# Antibody mutants against a ribosomal subunit interface protein

The target is a ribosomal subunit interface protein from Betaproteobacteria.

Target sequence: MKIDIRSQGITVSDDLREHIERCVNFGLDWAEHDVDRIVVSLSDINGPRGGNDKRCHLRIPLSRMRDVVIEEVACDLQAAIAHAVDRAAGSLERSLSRQREFGPTPVFSAEE

Starting Fv, numbered sequentially along each chain: VH: QVQLVQSGAEVKKPGASVKVSCKASGYTFTDDDINWVRQAPGQGLEWMGNIDPEDGETNYNEKFKNRVTMTRDTSTSTVYMELSSLRSEDTAVYYCARYPHRYHDYWGQGTLVTVSS VL: DIVMTQSPDSLAVSLGERATINCKSSQSSRLSRRTRDYITWYQQKPGQPPKLLIYWVFVRHSGVPDRFSGSGSGTDFTLTISSLQAEDVAVYYCQNAGVLPFTFGGGTKVEIK

Backbone model:
Amino acid sequence: MKIDIRSQGITVSDDLREHIERCVNFGLDWAEHDVDRIVVSLSDINGPRGGNDKRCHLRIPLSRMRDVVIEEVACDLQAAIAHAVDRAAGSLERSLSRQREFGPTPVFSAEE
Amino acid sequence: QVQLVQSGAEVKKPGASVKVSCKASGYTFTDDDINWVRQAPGQGLEWMGNIDPEDGETNYNEKFKNRVTMTRDTSTSTVYMELSSLRSEDTAVYYCARYPHRYHDYWGQGTLVTVSS
Amino acid sequence: DIVMTQSPDSLAVSLGERATINCKSSQSSRLSRRTRDYITWYQQKPGQPPKLLIYWVFVRHSGVPDRFSGSGSGTDFTLTISSLQAEDVAVYYCQNAGVLPFTFGGGTKVEIK
């Protein structure tokens, strides 16, 4: 599973990259046979004003169904990333369950 | 900004019931489950159950299933935990805690319930 | 029910030294196809509610100092305090926060030696 990290107005440090990779592996490793690539786009939407100003946009390209697209905004970037992965995992589980009813046998969390 | 504020301490006799409130603020109340956890004096933490404030669905620890009821009032952003048929071993501090993404991030201040004859 | 077993029950560590707390679950989530362990760590000081430190085994909650870290997989999980400070004197709890019922470990009291 490949992780493509993009950013706007945010420096992607080694620590931040490690956090993204650990969150994606923790939340989405169960779907490694259904997911080739994950796109993580990070931005700072309010600049130095603070508040809920860190954005994580997470897209999972899928070949036989709609892409999973999640956007999270939080005051803290590590939280926005973790929350986006959590929501993406849930959304992906639901999509793969639907495909199992009508298509090839996918891996999905309902059987775990 | 997230805050959970609980009702005050209570003293009860065995056999009575207690109802503890937990008022949430600083976030969208219906977004996240609220869990109840108790701690007897000098002891560890014990999960009692939870409630989804959006639809009122509950899960109870089997130990308490016949004695506990959790409810919510979305108009006041408040959850309630009622424990009936109180015994002396129910003396504890009762906490509410928010459960957004499979962890408990913000906790109420705790409500001491003392059960004594 | 998943039983969470913490060790040691108490731990005395010199200021600035490493403290290590272990937590073992009675069942691996490997029986689940998701293989996700939602292990959470809390710090509790006398008269206070628990405070979230680490969730999802390794994710540090906002505002938690870098000296706190979590690790583990399967049934074996660890909280590490890399350089113990005076303010870290507390009881620490692990929790299964993924599979109902959300059971806690028995706690580990950390003191300065």

All structures here are computed, and so is each verdict on whether binding rises, falls or holds; nothing is measured.

## CDR-H3 and the VL loops

The first mutant has glycine in place of VH Arg102, which grazes target Asp86, and lysine in place of VL Arg33, which packs against target Glu112 near Arg100. The pair is predicted to impair binding. Neither new residue holds a contact, and the pose shifts: VH His101 and Tyr103 lose their contacts with target His83, while VL Tyr55 gains a hydrogen bond to it. Glycine may loosen CDR-H3, though either mutation could be responsible.

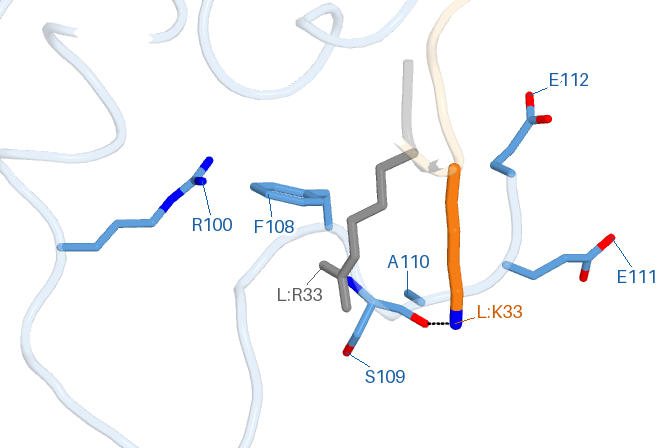
Lysine (orange) in place of VL Arg33 (gray), with target residues in blue, including Arg100 and Glu112. Dashes in these pictures mark polar contacts in a single prediction; the discussion ignores those that don't recur across predictions.

Back on the starting design come glutamate in place of VH Arg102 and tyrosines in place of VL Trp56 and Phe58. The tryptophan lies against target Phe26, Ala82 and Asp86, the phenylalanine against Arg22, Cys23 and Phe26. The modelled interaction gets much weaker, with no reliable pose. Glutamate might repel Asp86, but the aromatic swaps could also contribute.

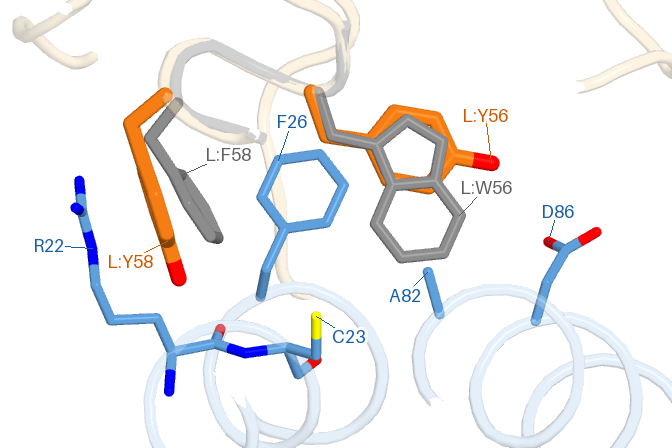
Tyrosines in place of VL Trp56 and Phe58, overlaid on the earlier pose beside target Arg22, Phe26 and Asp86.

Next is asparagine in place of VH His101, which packs on target His83 and hydrogen-bonds to Asp86. This is predicted to be tolerated, and the running best is unchanged. Asparagine keeps the hydrogen bond. In a shifted pose, VL Tyr55 and Trp56 take over contact with His83, perhaps offsetting what CDR-H3 loses there.

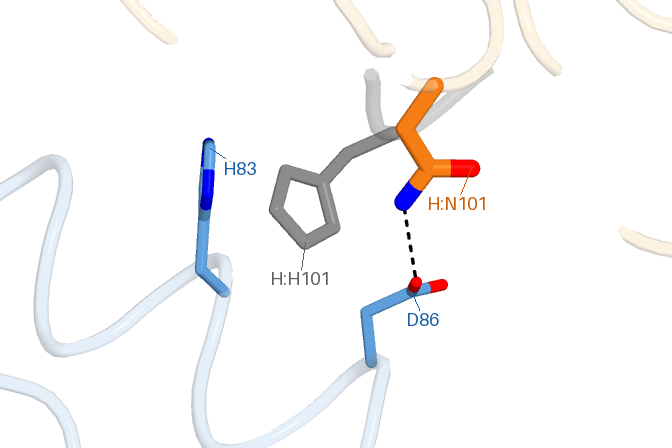
Asparagine in place of VH His101, with target His83 and Asp86.

Another mutant carries arginine in place of VL Ser32, which has no steady contact, and alanine in place of VL Val57, which brushes target Phe26. It is expected to be a far weaker binder, and no dependable complex emerges. Such sparse original contacts do not explain the loss.

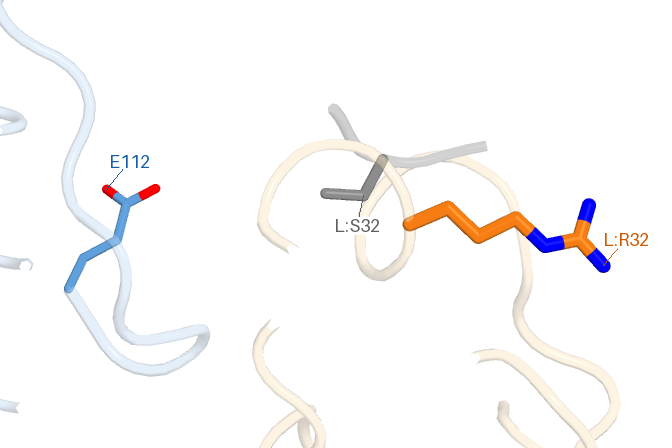
Arginine in place of VL Ser32, with target Glu112.

## Around target Phe26 and Asp86

Tyrosine in place of VL Trp56, the ring on target Phe26, Ala82 and Asp86, is now paired with isoleucine in place of VL Val59, which rests on target His19. Together they are predicted to improve binding, giving a new running best. Tyr56 retains Phe26 and Ala82, and Ile59 retains His19. The pose shifts so that VH Tyr103 packs on target His83 and VL Tyr38 on Asp86. Aromatic and nonpolar character is preserved, and the fit may be snugger, but neither mutation can claim the gain alone.

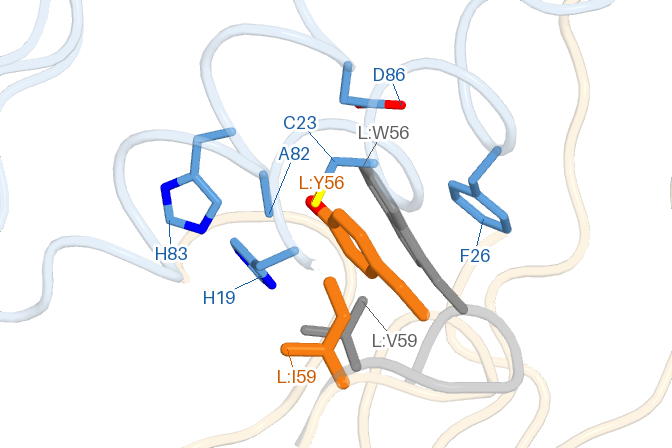
Tyrosine in place of VL Trp56 and isoleucine in place of VL Val59, with target His19, Phe26 and Ala82.

In this design, VH Arg102 forms a salt bridge with target Asp86. Tyrosine in place of Arg102 is predicted to diminish binding. The neutral ring only skims Asp86, so the lost charge pairing is the likely cost.

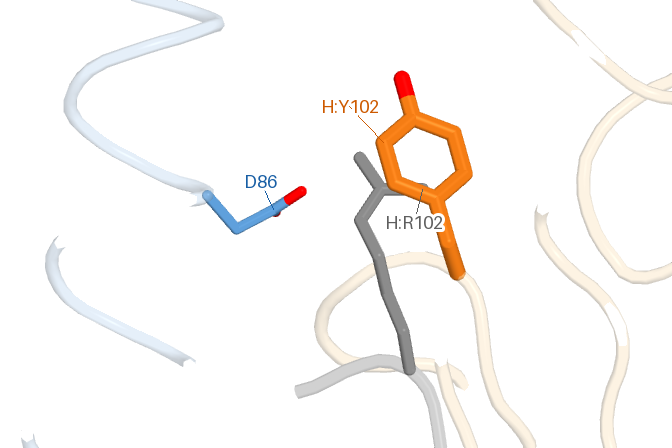
Tyrosine in place of VH Arg102, with target Asp86.

Histidine in place of VL Arg36 comes with isoleucine in place of VL Tyr56. Both old residues pack on target Phe26, and the tyrosine also meets Ala82. The combination is predicted to be severely damaging, leaving the pose uncertain. Shorter side chains may cover Phe26 poorly, though their separate effects are unknown.

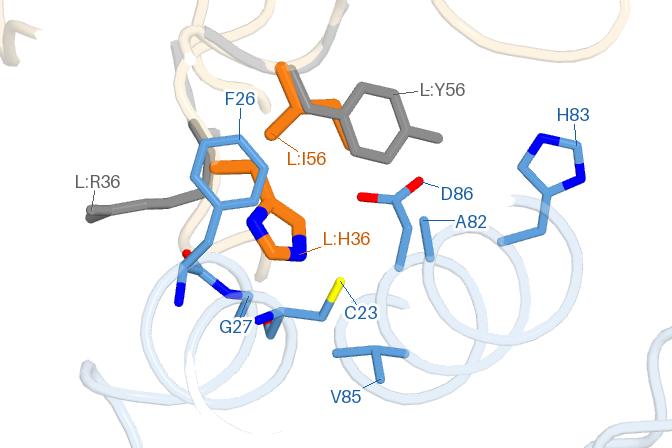
Histidine in place of VL Arg36 and isoleucine in place of VL Tyr56, overlaid on the earlier pose near target Phe26 and Ala82.

The next mutation is proline in place of VL Leu31, a CDR-L1 residue with no lasting target contact. The modelled interaction gets stronger, and this mutant becomes the running best. Proline also stays clear of the target, but VL Arg34 gains a salt bridge with target Asp86 and VH His101 now packs on Arg87. By restricting the backbone, proline may hold the loop in a useful shape.

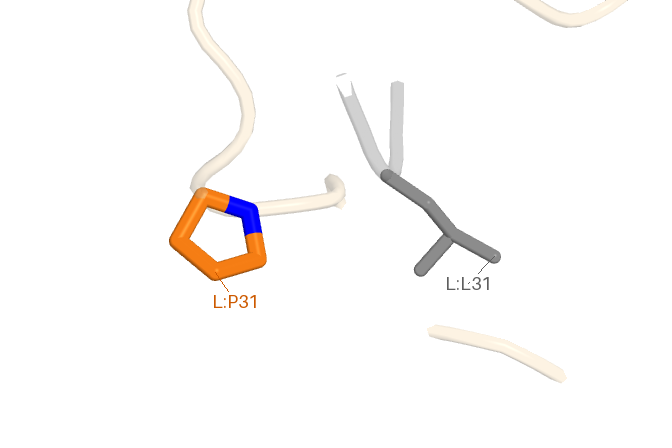
Proline in place of VL Leu31, with the earlier binder overlaid on the new pose and no target residue near enough to draw.

## Along the helix bearing target His83

Framework residue VL Tyr55 lightly touches target Gln78, Ala79 and Ala82. Leucine in place of Tyr55 is predicted to impair binding greatly, and no trustworthy pose results. Those faint contacts hardly account for it; the ring may instead support the neighbouring binding loops.

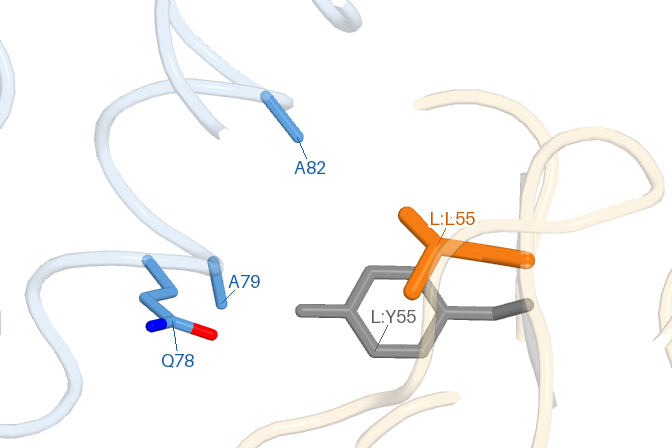
Leucine in place of VL Tyr55, with target Gln78, Ala79 and Ala82.

The following mutant has serine in place of VH Asp32, valine in place of VH Pro100 and tryptophan in place of VL Tyr56. Asp32 has no steady contact, Pro100 grazes target His83, and Tyr56 now packs on Phe26, Ala82 and Asp86. The set is predicted to boost binding and is carried forward as the running best. Trp56 covers the same residues, and neither new VH residue holds a contact. VL Tyr38 loses its contacts with Asp86, and VH Tyr103 its packing on His83, so the contacts leave the gain unexplained.

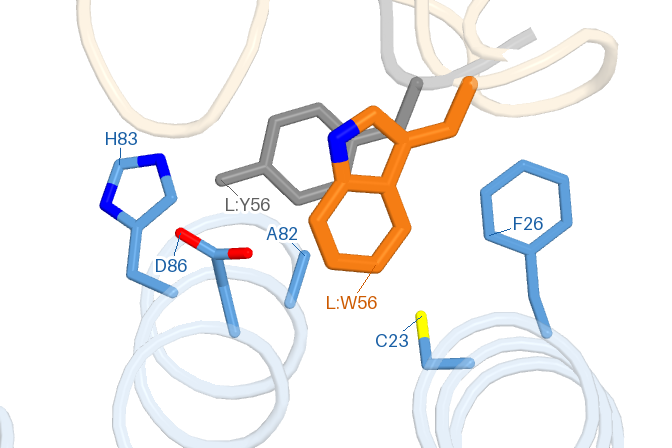
Tryptophan in place of VL Tyr56, with target Phe26, Ala82 and Asp86.

Leucines then go in place of VH Tyr103, which hydrogen-bonds to target His83, and VL Asp37, which brushes Phe26. This mutant is expected to be a weaker binder. Leu103 makes no steady contact, Leu37 still only brushes Phe26, and VL Thr35 lets go of target Asp29 and Trp30. Losing the tyrosine hydroxyl is one plausible cause, and disturbing CDR-L1 is another.

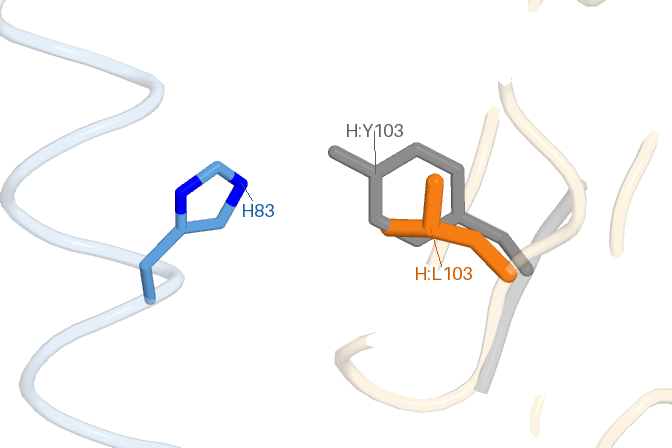
Leucine in place of VH Tyr103, with target His83.

## From target Arg22 to Trp30

Leucine in place of VL Trp56 and aspartate in place of VL Phe58 remove two rings from target Phe26. The former also meets Ala82 and Asp86, the latter Arg22. The modelled interaction weakens sharply, with no credible pose. Aspartate could in principle pair with Arg22, but this patch probably depends on broad aromatic packing.

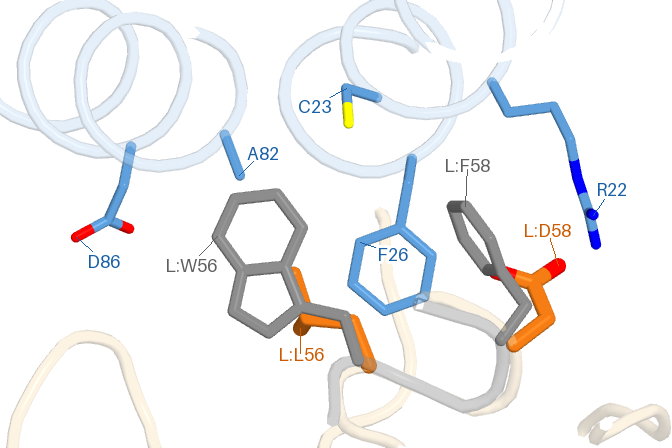
Leucine in place of VL Trp56 and aspartate in place of VL Phe58, overlaid on the earlier pose near target Arg22, Phe26 and Ala82.

Alanine in place of VH Tyr103, the partner of target His83, is combined with histidine in place of VL Thr35 and leucine in place of VL Asp37. Thr35 hydrogen-bonds to target Asp29 and packs on Trp30, while Asp37 skims Phe26. These mutations are predicted to diminish binding. Ala103 and His35 hold no contacts, and Leu37 remains marginal. The pose shifts, giving VL Arg33 salt bridges with target Asp86 and Glu93, which apparently cannot make up for the lost hydrogen bonds and Trp30 packing.

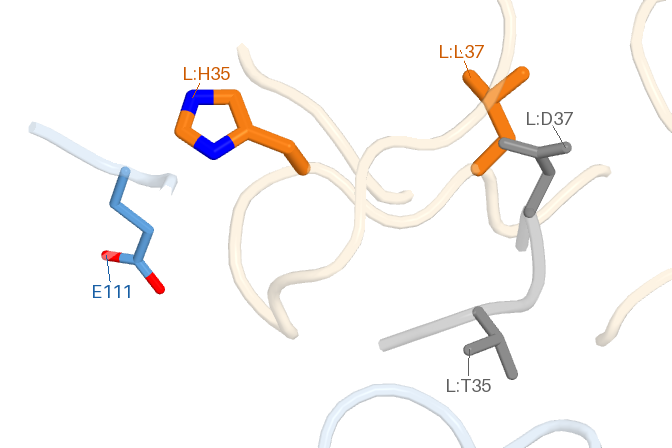
Histidine in place of VL Thr35 and leucine in place of VL Asp37, with the earlier binder overlaid on the new pose and target Glu111 drawn.

Histidine in place of VL Phe58 alters only the ring lying on target Arg22 and Phe26. It is predicted to be highly damaging, and the pose cannot be placed reliably. A smaller, more polar ring probably suits the nonpolar face of Phe26 poorly.

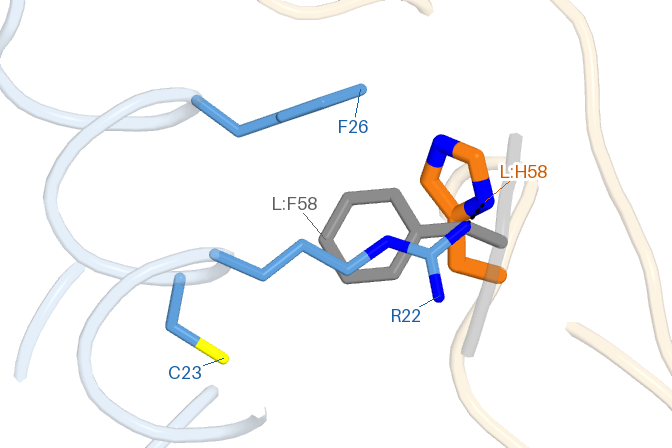
Histidine in place of VL Phe58, with target Arg22, Cys23 and Phe26.

Arginine in place of VL Thr35, which contacts target Asp29 and Trp30, accompanies isoleucine in place of VL Tyr55, which grazes Ala79 and Ala82. The result is expected to be a much weaker binder. Arg35 nevertheless packs on Trp30, hydrogen-bonds to the Asp29 backbone and forms a salt bridge with target Glu32. Ile55 has no steady contact, and VL Ile59 leaves target His19. Given the earlier leucine mutant, losing Tyr55 is the likelier cause, although arginine is untested alone.

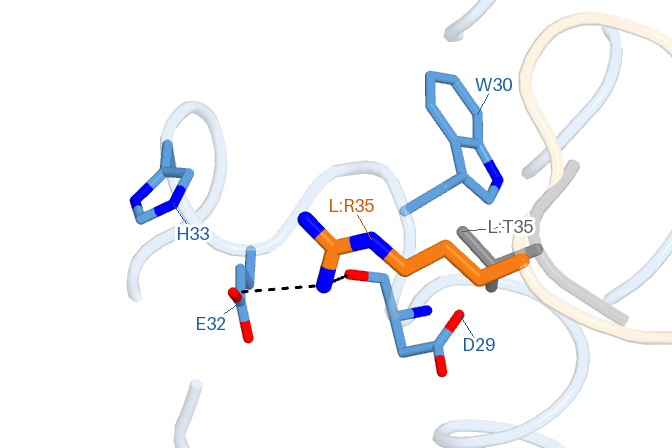
Arginine in place of VL Thr35, with target Asp29, Trp30 and Glu32.

## What the target wants

The best design overall has VH Ser32 and Val100 and VL Pro31 and Ile59, with VL Trp56 restored. It is predicted to bind far more strongly than the start.

Its sequence: VH: QVQLVQSGAEVKKPGASVKVSCKASGYTFTDSDINWVRQAPGQGLEWMGNIDPEDGETNYNEKFKNRVTMTRDTSTSTVYMELSSLRSEDTAVYYCARYVHRYHDYWGQGTLVTVSS VL: DIVMTQSPDSLAVSLGERATINCKSSQSSRPSRRTRDYITWYQQKPGQPPKLLIYWVFIRHSGVPDRFSGSGSGTDFTLTISSLQAEDVAVYYCQNAGVLPFTFGGGTKVEIK

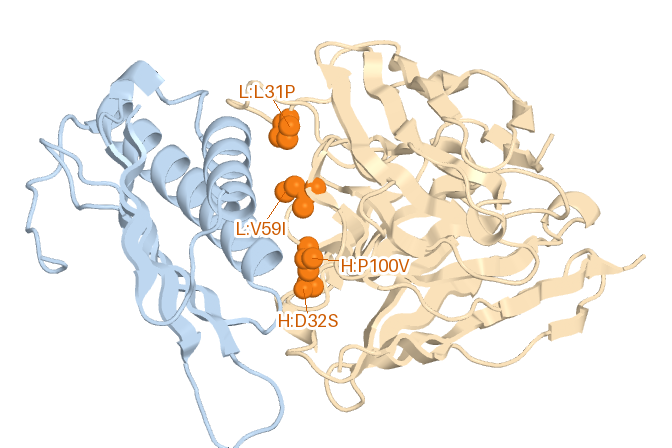
The whole complex, with the target pale blue, the binder pale orange and side chains that differ from the start as orange spheres.

The predictions favor aromatic packing around target Phe26, with phenylalanine at VL 58 and tryptophan or tyrosine at VL 56. VL Arg36, Tyr38 and Val57 complete that patch, and nonpolar VL Ile59 meets target His19.

They also favor positive charges and hydrogen-bond donors facing the target's acidic residues. VH Arg102 pairs with Asp86, VL Arg34 with Asp86 and Glu93, and VL Arg36 with Asp29. Histidine or asparagine at VH 101 can hydrogen-bond to Asp86. VH Tyr103 on target His83 and VL Thr35 on Asp29 and Trp30 look worth keeping, although neither is mutated alone.

Residues with little or no contact matter too: the predictions favor proline at VL 31 and tyrosine at VL 55. They argue against aliphatic side chains at VL 55 or 56, polar replacements for VL Phe58, and removing the positive charge at VH 102.